The starting design is an antibody Fv modelled against an anti-sigma factor antagonist from the Terrabacteria group. It sits on a patch of helices and adjoining loops, with both chains contributing. None of the antibodies here has been made or assayed, so all structures and binding effects are predictions.

Target: MDAFSEGTFRKLVSIYIEQGPKHIILDLSQIDFVDSSGLGALVQLVKKAKQSDGTLQIVSNPRVTQTVKLVRLEKFLSLRPSVEDAIENIKNP

Starting Fv: VH: EVQLVQSGAEVKKPGASVKVSCKASGYTFTNYNMHWVRQAPGQGLEWIGYIMLMIDKPTYRRKFQGRVTMTADTSTSTVYMELSSLRSEDTAVYYCAREELYSLAFAYWGQGTLVTVSS VL: DVQVTQSPSSLSASVGDRVTITCRSSQSIRDDDLGELLSWYLHKPGKAPQLLIYEVSNRASGVPDRFSGSGSGTDFTLTISSLQPEDFATYYCQQLHDDTFTFGQGTKVEIK

H: and L: mark the heavy and light chains, and unprefixed residues belong to the target. Numbering is sequential along each chain, with no antibody scheme applied.

Arg72 is the hub of the interface. It forms salt bridges with H:Glu99 and L:Asp99, hydrogen-bonds to H:Tyr50, and lies against that ring, H:Met52 and L:Phe101. On one side, H:Met54 and H:Ile55 cover a hydrophobic surface made of Leu39, Gly40, Val43, Leu73 and Phe76. On the other, L:Asp31 and L:Asp33 pair with Lys69, while L:Leu34 and H:Leu104 meet Leu70. Each round edits the best design so far, called the parent.

## Round 1: H:S103T/H:L104Q

Both edits are in CDR-H3, where H:Ser103 has no steady target contact and H:Leu104 rests on Leu70. Computed binding goes up sharply, and the variant becomes the parent.

H:Gln104 hydrogen-bonds to the Leu70 backbone, while H:Thr103 still has no lasting partner. Nearby, H:Tyr102 settles onto Thr67 and Val71, though the L:Asp31 salt bridge is lost. An amide gripping the backbone may position the loop better than leucine does, but the two edits cannot be credited separately.

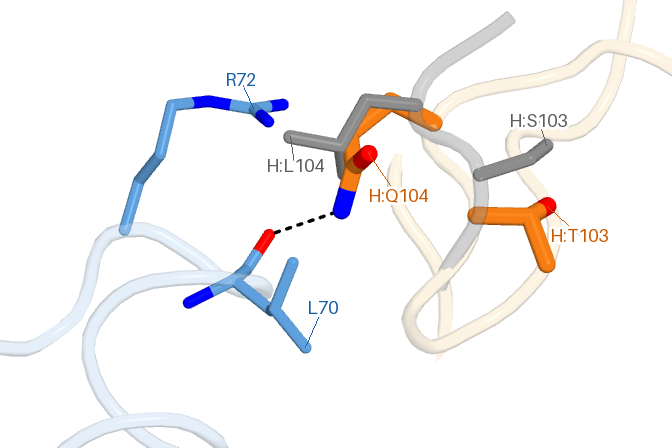
H:S103T/H:L104Q near Leu70 and Arg72, with old side chains in gray, new ones in orange and target residues in blue. Each close-up shows one of several predicted models, with close polar atoms joined by dashes; the text goes by what most predictions agree on, which may be fewer bonds.

## Round 2: H:H35W/H:Q104I

H:His35 in CDR-H1 only grazes Arg72, and H:Gln104 holds the Leu70 backbone. Replacing them with tryptophan and isoleucine is predicted to diminish binding, so the parent stays.

H:Ile104 touches Leu70, but its side chain cannot hydrogen-bond, and H:Trp35 still hardly reaches Arg72. H:Tyr50 and L:Leu37 gain packing, but L:Asp99 and L:Phe101 let go of Arg72, and H:Tyr102 leaves Val71. The missing polar anchor, the bulky indole or both could be responsible.

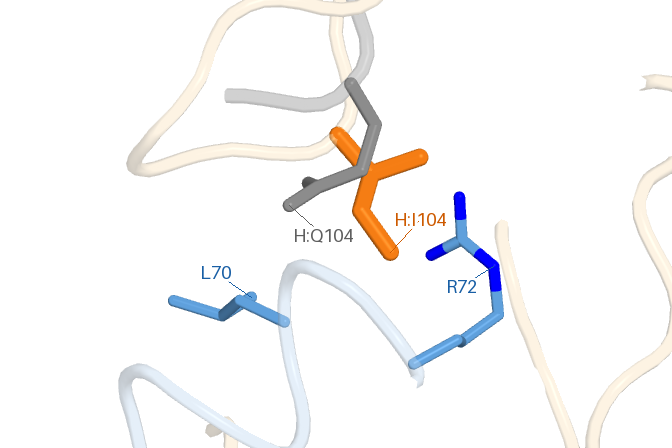
H:Q104I with Leu70 and Arg72.

## Round 3: L:D33S/L:D99Q

This pair removes two negative charges: L:Asp33 in CDR-L1 lies against Lys69 and forms a salt bridge with it, and L:Asp99 in CDR-L3 pairs with Arg72. Computed binding is about the same, and neither edit is kept.

L:Ser33 hydrogen-bonds to Lys69 and makes a backbone hydrogen bond with Gln66, which L:Leu34 now also touches. L:Gln99 only brushes Glu74 and Lys75. Either the new contacts compensate, or these salt bridges contribute little.

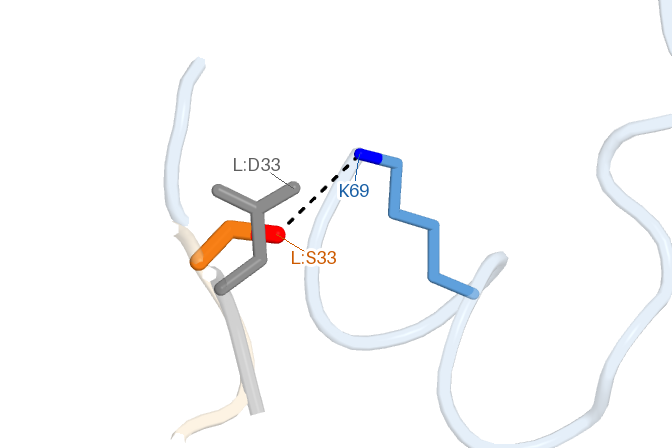
L:D33S beside Lys69.

## Round 4: H:I55V/H:Q104Y

H:Ile55 in CDR-H2, which sits against Val43, Leu73 and Phe76, loses a carbon, while the backbone-binding H:Gln104 becomes aromatic. The calculation strongly disfavors the pair, and it is dropped.

The complex cannot be modelled with confidence, so there are no new contacts to read. Valine may underfill the hydrophobic patch, or a rigid ring may fit poorly where glutamine reaches Leu70.

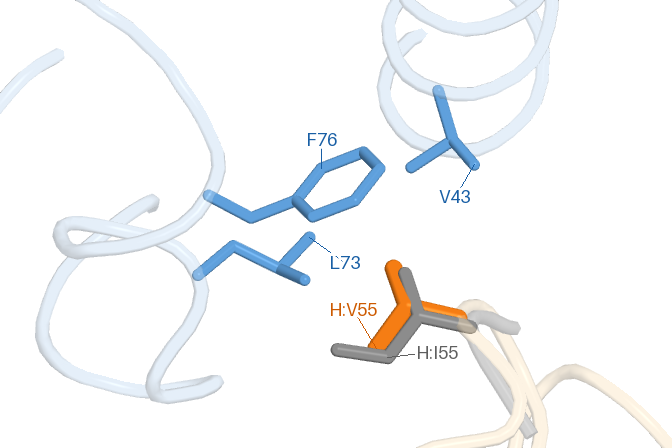
H:I55V with Val43, Leu73 and Phe76.

## Round 5: H:N31T

In the parent, H:Asn31 of CDR-H1 leans on Ser36. Threonine here is expected to help, and the edit is carried forward.

H:Thr31 makes only glancing contact with Ser36, so the contacts do not explain the gain. The shorter, branched side chain may suit the loop's shape.

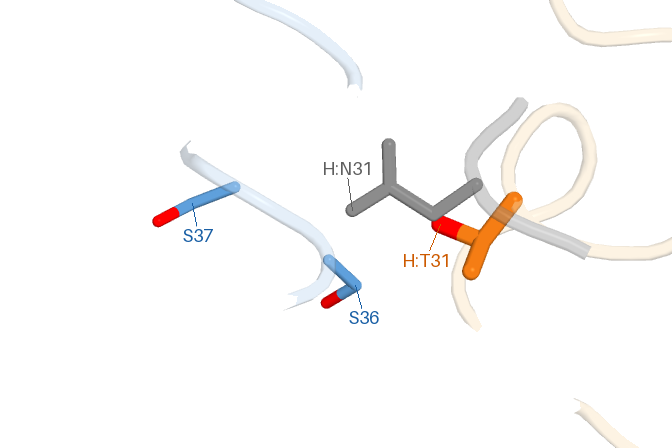
H:N31T near Ser36 and Ser37.

## Round 6: H:L101I/H:Y102I

Two CDR-H3 residues become isoleucine: H:Leu101, which touches Ser36 and Val71, and H:Tyr102, which spans Thr67, Leu70 and Val71. Computed binding goes down steeply, leaving the parent in place.

No reliable binding geometry emerges. Isoleucine probably cannot cover the helix as a tyrosine ring does, and two adjacent beta-branched residues may also distort the loop.

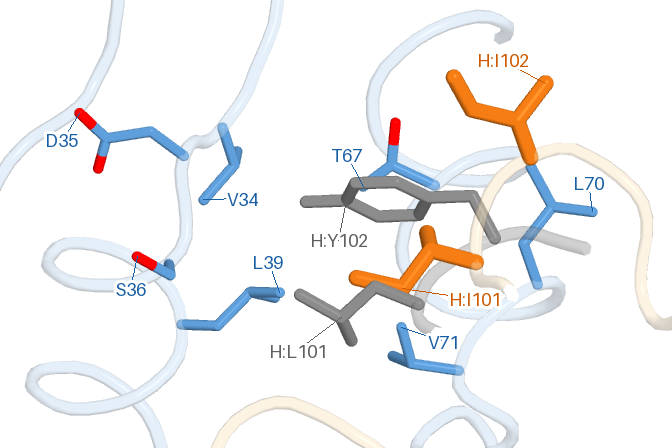
H:L101I/H:Y102I with target residues including Ser36, Thr67, Leu70 and Val71.

## Round 7: L:L96Y

L:Leu96 in CDR-L3 lies against Arg72 in the parent. Swapping it for tyrosine makes no real difference to predicted binding, so leucine stays.

L:Tyr96 keeps the contact, and H:Tyr50 gains packing against the same arginine. There seems to be room for a ring, without a clear benefit in this setting.

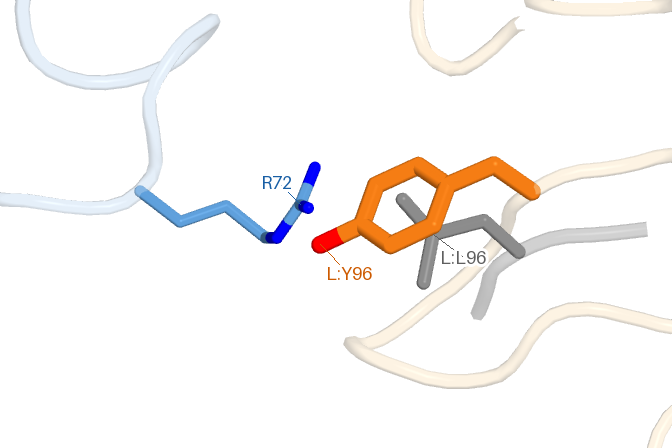
L:L96Y next to Arg72.

## Round 8: H:P58E

H:Pro58 in CDR-H2 has no consistent contact with the target. The calculation is indifferent to glutamate here, and the parent is retained.

H:Glu58 finds no partner either. Elsewhere, H:Tyr50 gains packing with Arg72 and H:Tyr102 loses it with Leu70. The position probably lies too far from the target for its charge to matter.

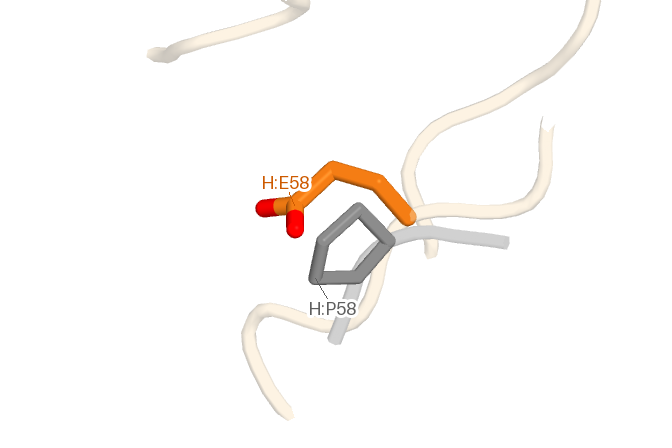
H:P58E, with no target residue near enough to show.

## Round 9: H:M52L/L:L34F

H:Met52 in CDR-H2 contacts Arg72 and Leu73, and L:Leu34 in CDR-L1 contacts Lys69 and Leu70. Both replacements are hydrophobic. Together they are expected to hurt considerably and are not kept.

H:Leu52 retains the same partners and L:Phe34 adds Gln66, while L:Asp33 loses its packing with Lys69 and L:Leu96 with Arg72. These modest shifts hardly explain so large a drop. The new branch or the larger ring may crowd its neighbors.

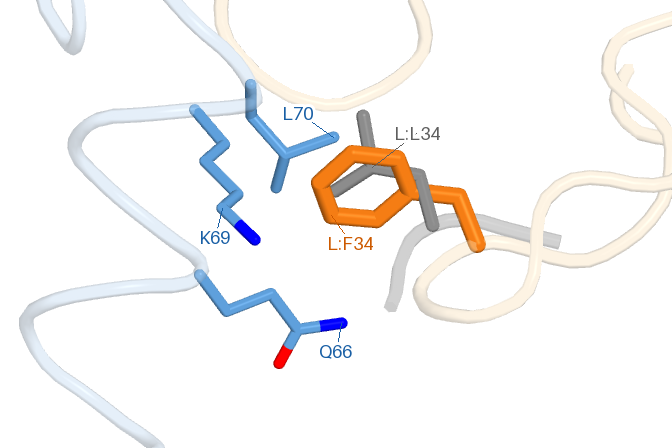
L:L34F with Gln66, Lys69 and Leu70.

## Round 10: L:L37F/L:L96Y

Two leucines become aromatic: L:Leu37 in CDR-L1, which has no stable target contact, and L:Leu96, which touches Arg72. The combination is predicted to boost binding and becomes the parent.

L:Phe37 reaches Leu70, L:Tyr96 stays against Arg72, and H:Gln104 adds a hydrogen bond to that arginine. L:Asp33 loses its packing with Lys69. Since L:L96Y alone is neutral, the gain appears to need the phenylalanine, which may fill a gap by itself or together with the tyrosine.

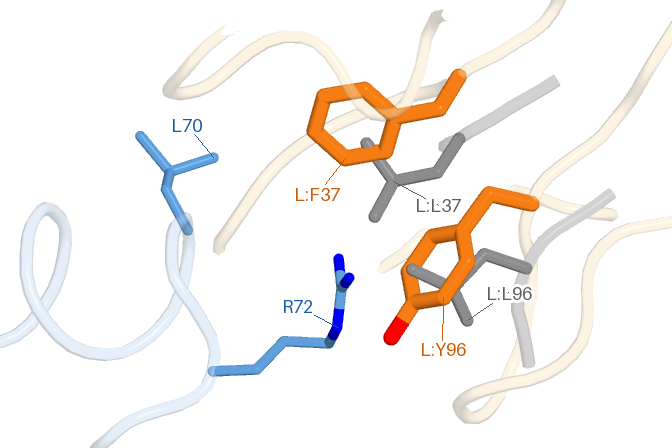
L:L37F/L:L96Y beside Leu70 and Arg72.

## Round 11: H:Y50V/L:F37V

Valine replaces two rings. H:Tyr50 in CDR-H2 both flanks and hydrogen-bonds to Arg72, and L:Phe37 meets Leu70. Computed binding falls a long way, so the parent keeps both.

H:Val50 scarcely reaches Arg72, and L:Val37 loses Leu70. Arg72 also loses its hydrogen bond with H:Gln104 and its salt bridge with L:Asp99. Valine is probably too short to line this pocket, though the pair does not show which edit costs more.

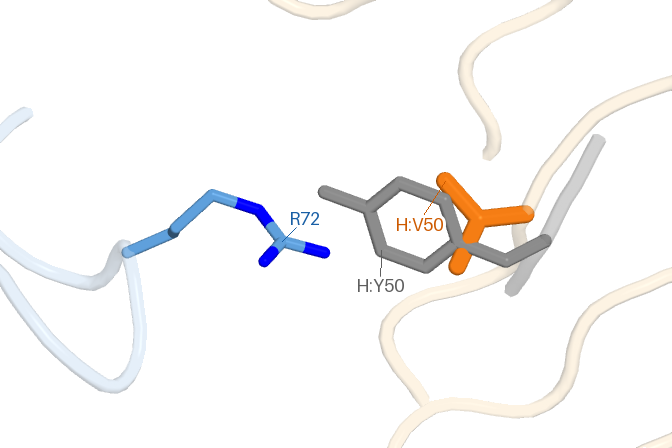
H:Y50V near Arg72.

## Round 12: H:E99K/L:F101Q

H:Glu99 in CDR-H3 forms a salt bridge with Arg72, and L:Phe101 in CDR-L3 presses against the same side chain. Reversing the charge and trading the ring for an amide is heavily disfavored by the calculation. The parent stands.

The antibody's placement is too uncertain to assign contacts. Repulsion between lysine and Arg72 is a likely cause, and the missing aromatic wall may add to it.

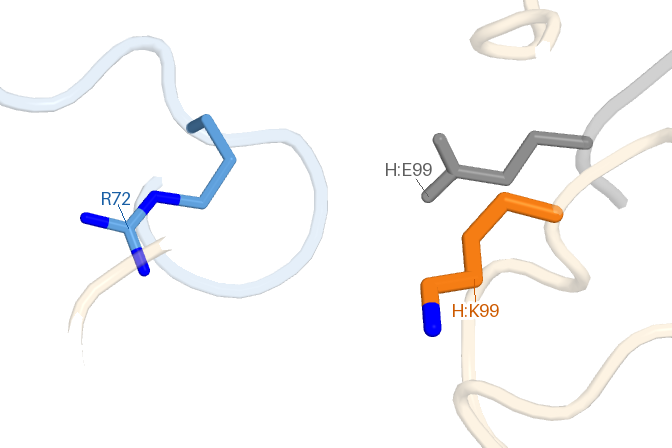
H:E99K with Arg72.

## Round 13: H:M52Q/H:Q104R

H:Met52 lies over Arg72 and Leu73, while H:Gln104 hydrogen-bonds to Arg72 and the Leu70 backbone. With glutamine and arginine in their places, predicted binding holds level and the parent is unchanged.

H:Gln52 trades packing for hydrogen bonds to the Val71 and Arg72 backbone. H:Arg104 bonds to the Lys69 and Leu70 backbone and rests against Leu70 and Arg72, while H:Leu101 picks up Val71. Placing a positive charge close to Arg72 may offset these gains.

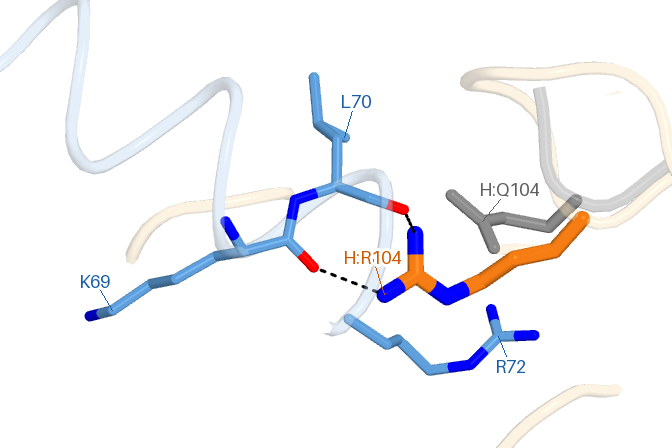
H:Q104R with Lys69, Leu70 and Arg72.

## Round 14: L:D99G

Glycine removes the L:Asp99 side chain, one of the two acids paired with Arg72. Computed binding is essentially unaffected, and the edit is not adopted.

L:Gly99 makes no steady contact, and no replacement appears elsewhere. Together with round 3, this suggests the salt bridge is dispensable, perhaps because H:Glu99 already balances the charge.

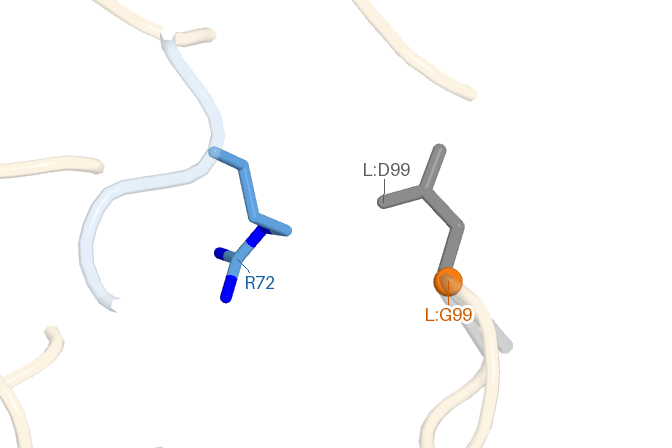
L:D99G near Arg72.

## Round 15: H:Q104R/L:T100L

H:Gln104, bonded to Arg72 and the Leu70 backbone, changes along with L:Thr100, a CDR-L3 residue with no regular target contact. The pair is expected neither to help nor to hurt, so the parent remains.

H:Arg104 repeats its round 13 contacts, again with its charge near Arg72, and L:Leu100 stays unengaged. H:Leu101 gains Val71 as H:Met52 loses Leu73. Arginine seems a workable substitute, plausibly because it is also a flexible hydrogen-bond donor.

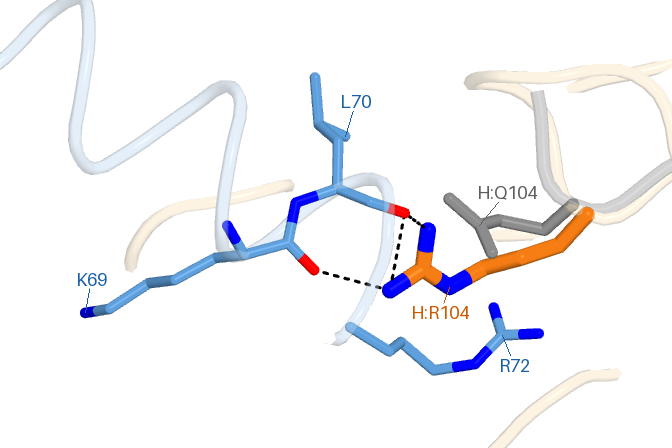
H:Q104R alongside Lys69, Leu70 and Arg72.

## Round 16: L:L34I

L:Leu34 touches Gln66, Lys69 and Leu70 in this parent. The calculation shows no preference between it and isoleucine, and leucine is kept.

L:Ile34 holds Lys69 and Leu70 but gives up Gln66, while L:Asp33 regains packing with Lys69. Either aliphatic shape appears to cover this part of the helix adequately.

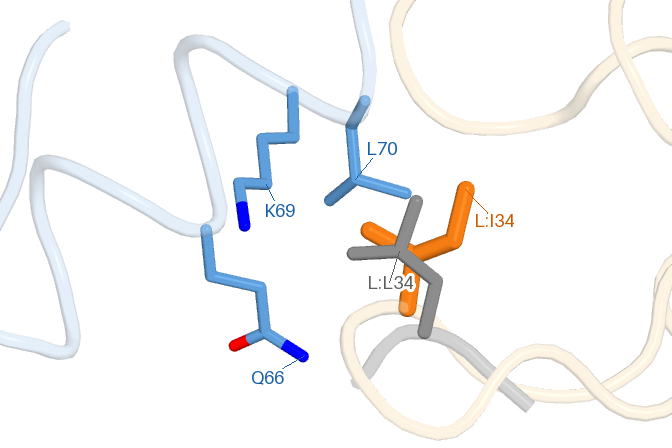
L:L34I with Gln66, Lys69 and Leu70.

## Round 17: H:I55E/H:Y102Q

Glutamate replaces H:Ile55 over Val43, Leu73 and Phe76, and glutamine replaces H:Tyr102 over Thr67, Leu70 and Val71. This is predicted to diminish binding greatly, and the variant is discarded.

H:Glu55 keeps only Phe76, and H:Gln102 only Leu70. The likely cost is lost hydrophobic coverage, plus the penalty for drawing polar groups out of water onto a largely nonpolar surface.

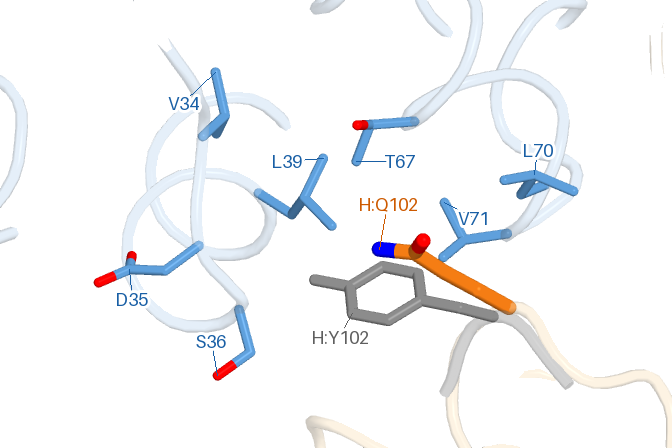
H:Y102Q with target residues including Thr67, Leu70 and Val71.

## The resulting design

The best design overall is the round 10 variant, carrying H:N31T/H:S103T/H:L104Q/L:L37F/L:L96Y. Its computed binding is far better than that of the starting Fv.

Sequence: VH: EVQLVQSGAEVKKPGASVKVSCKASGYTFTTYNMHWVRQAPGQGLEWIGYIMLMIDKPTYRRKFQGRVTMTADTSTSTVYMELSSLRSEDTAVYYCAREELYTQAFAYWGQGTLVTVSS VL: DVQVTQSPSSLSASVGDRVTITCRSSQSIRDDDLGEFLSWYLHKPGKAPQLLIYEVSNRASGVPDRFSGSGSGTDFTLTISSLQPEDFATYYCQQYHDDTFTFGQGTKVEIK

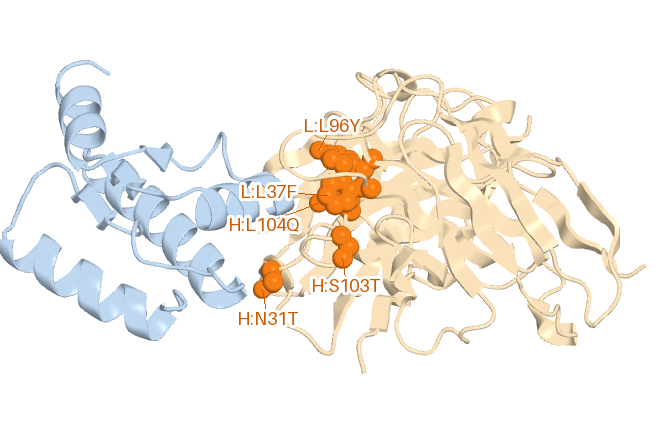
The final complex, with the target in pale blue, the binder in pale orange and side chains that differ from the start as orange spheres.

## What this target wants

The predictions favor an acidic, aromatic pocket around Arg72, with H:Glu99 supplying the charge and H:Tyr50, L:Tyr96 and L:Phe101 lining the walls. At H:104 they favor a flexible donor that reaches the Leu70 backbone, with glutamine and arginine faring similarly.

Around that pocket, the favored designs cover hydrophobic surface with well-fitted side chains: H:Ile55 on Val43, Leu73 and Phe76, H:Tyr102 on Thr67, Leu70 and Val71, and L:Phe37 plus leucine or isoleucine at L:34 on Leu70. Threonine is preferred to asparagine at H:31, for reasons the contacts leave open. The salt bridges from L:Asp33 and L:Asp99 appear optional.

The calculation disfavors variants that put a positive charge at H:99, shrink the rings at H:50 and L:37, or place smaller or more polar residues at H:55 and H:102. Even the hydrophobic swaps H:M52L/L:L34F fare badly, so shape seems to matter alongside polarity. All these warnings come from paired edits, which makes them firmer for the combinations than for any single position.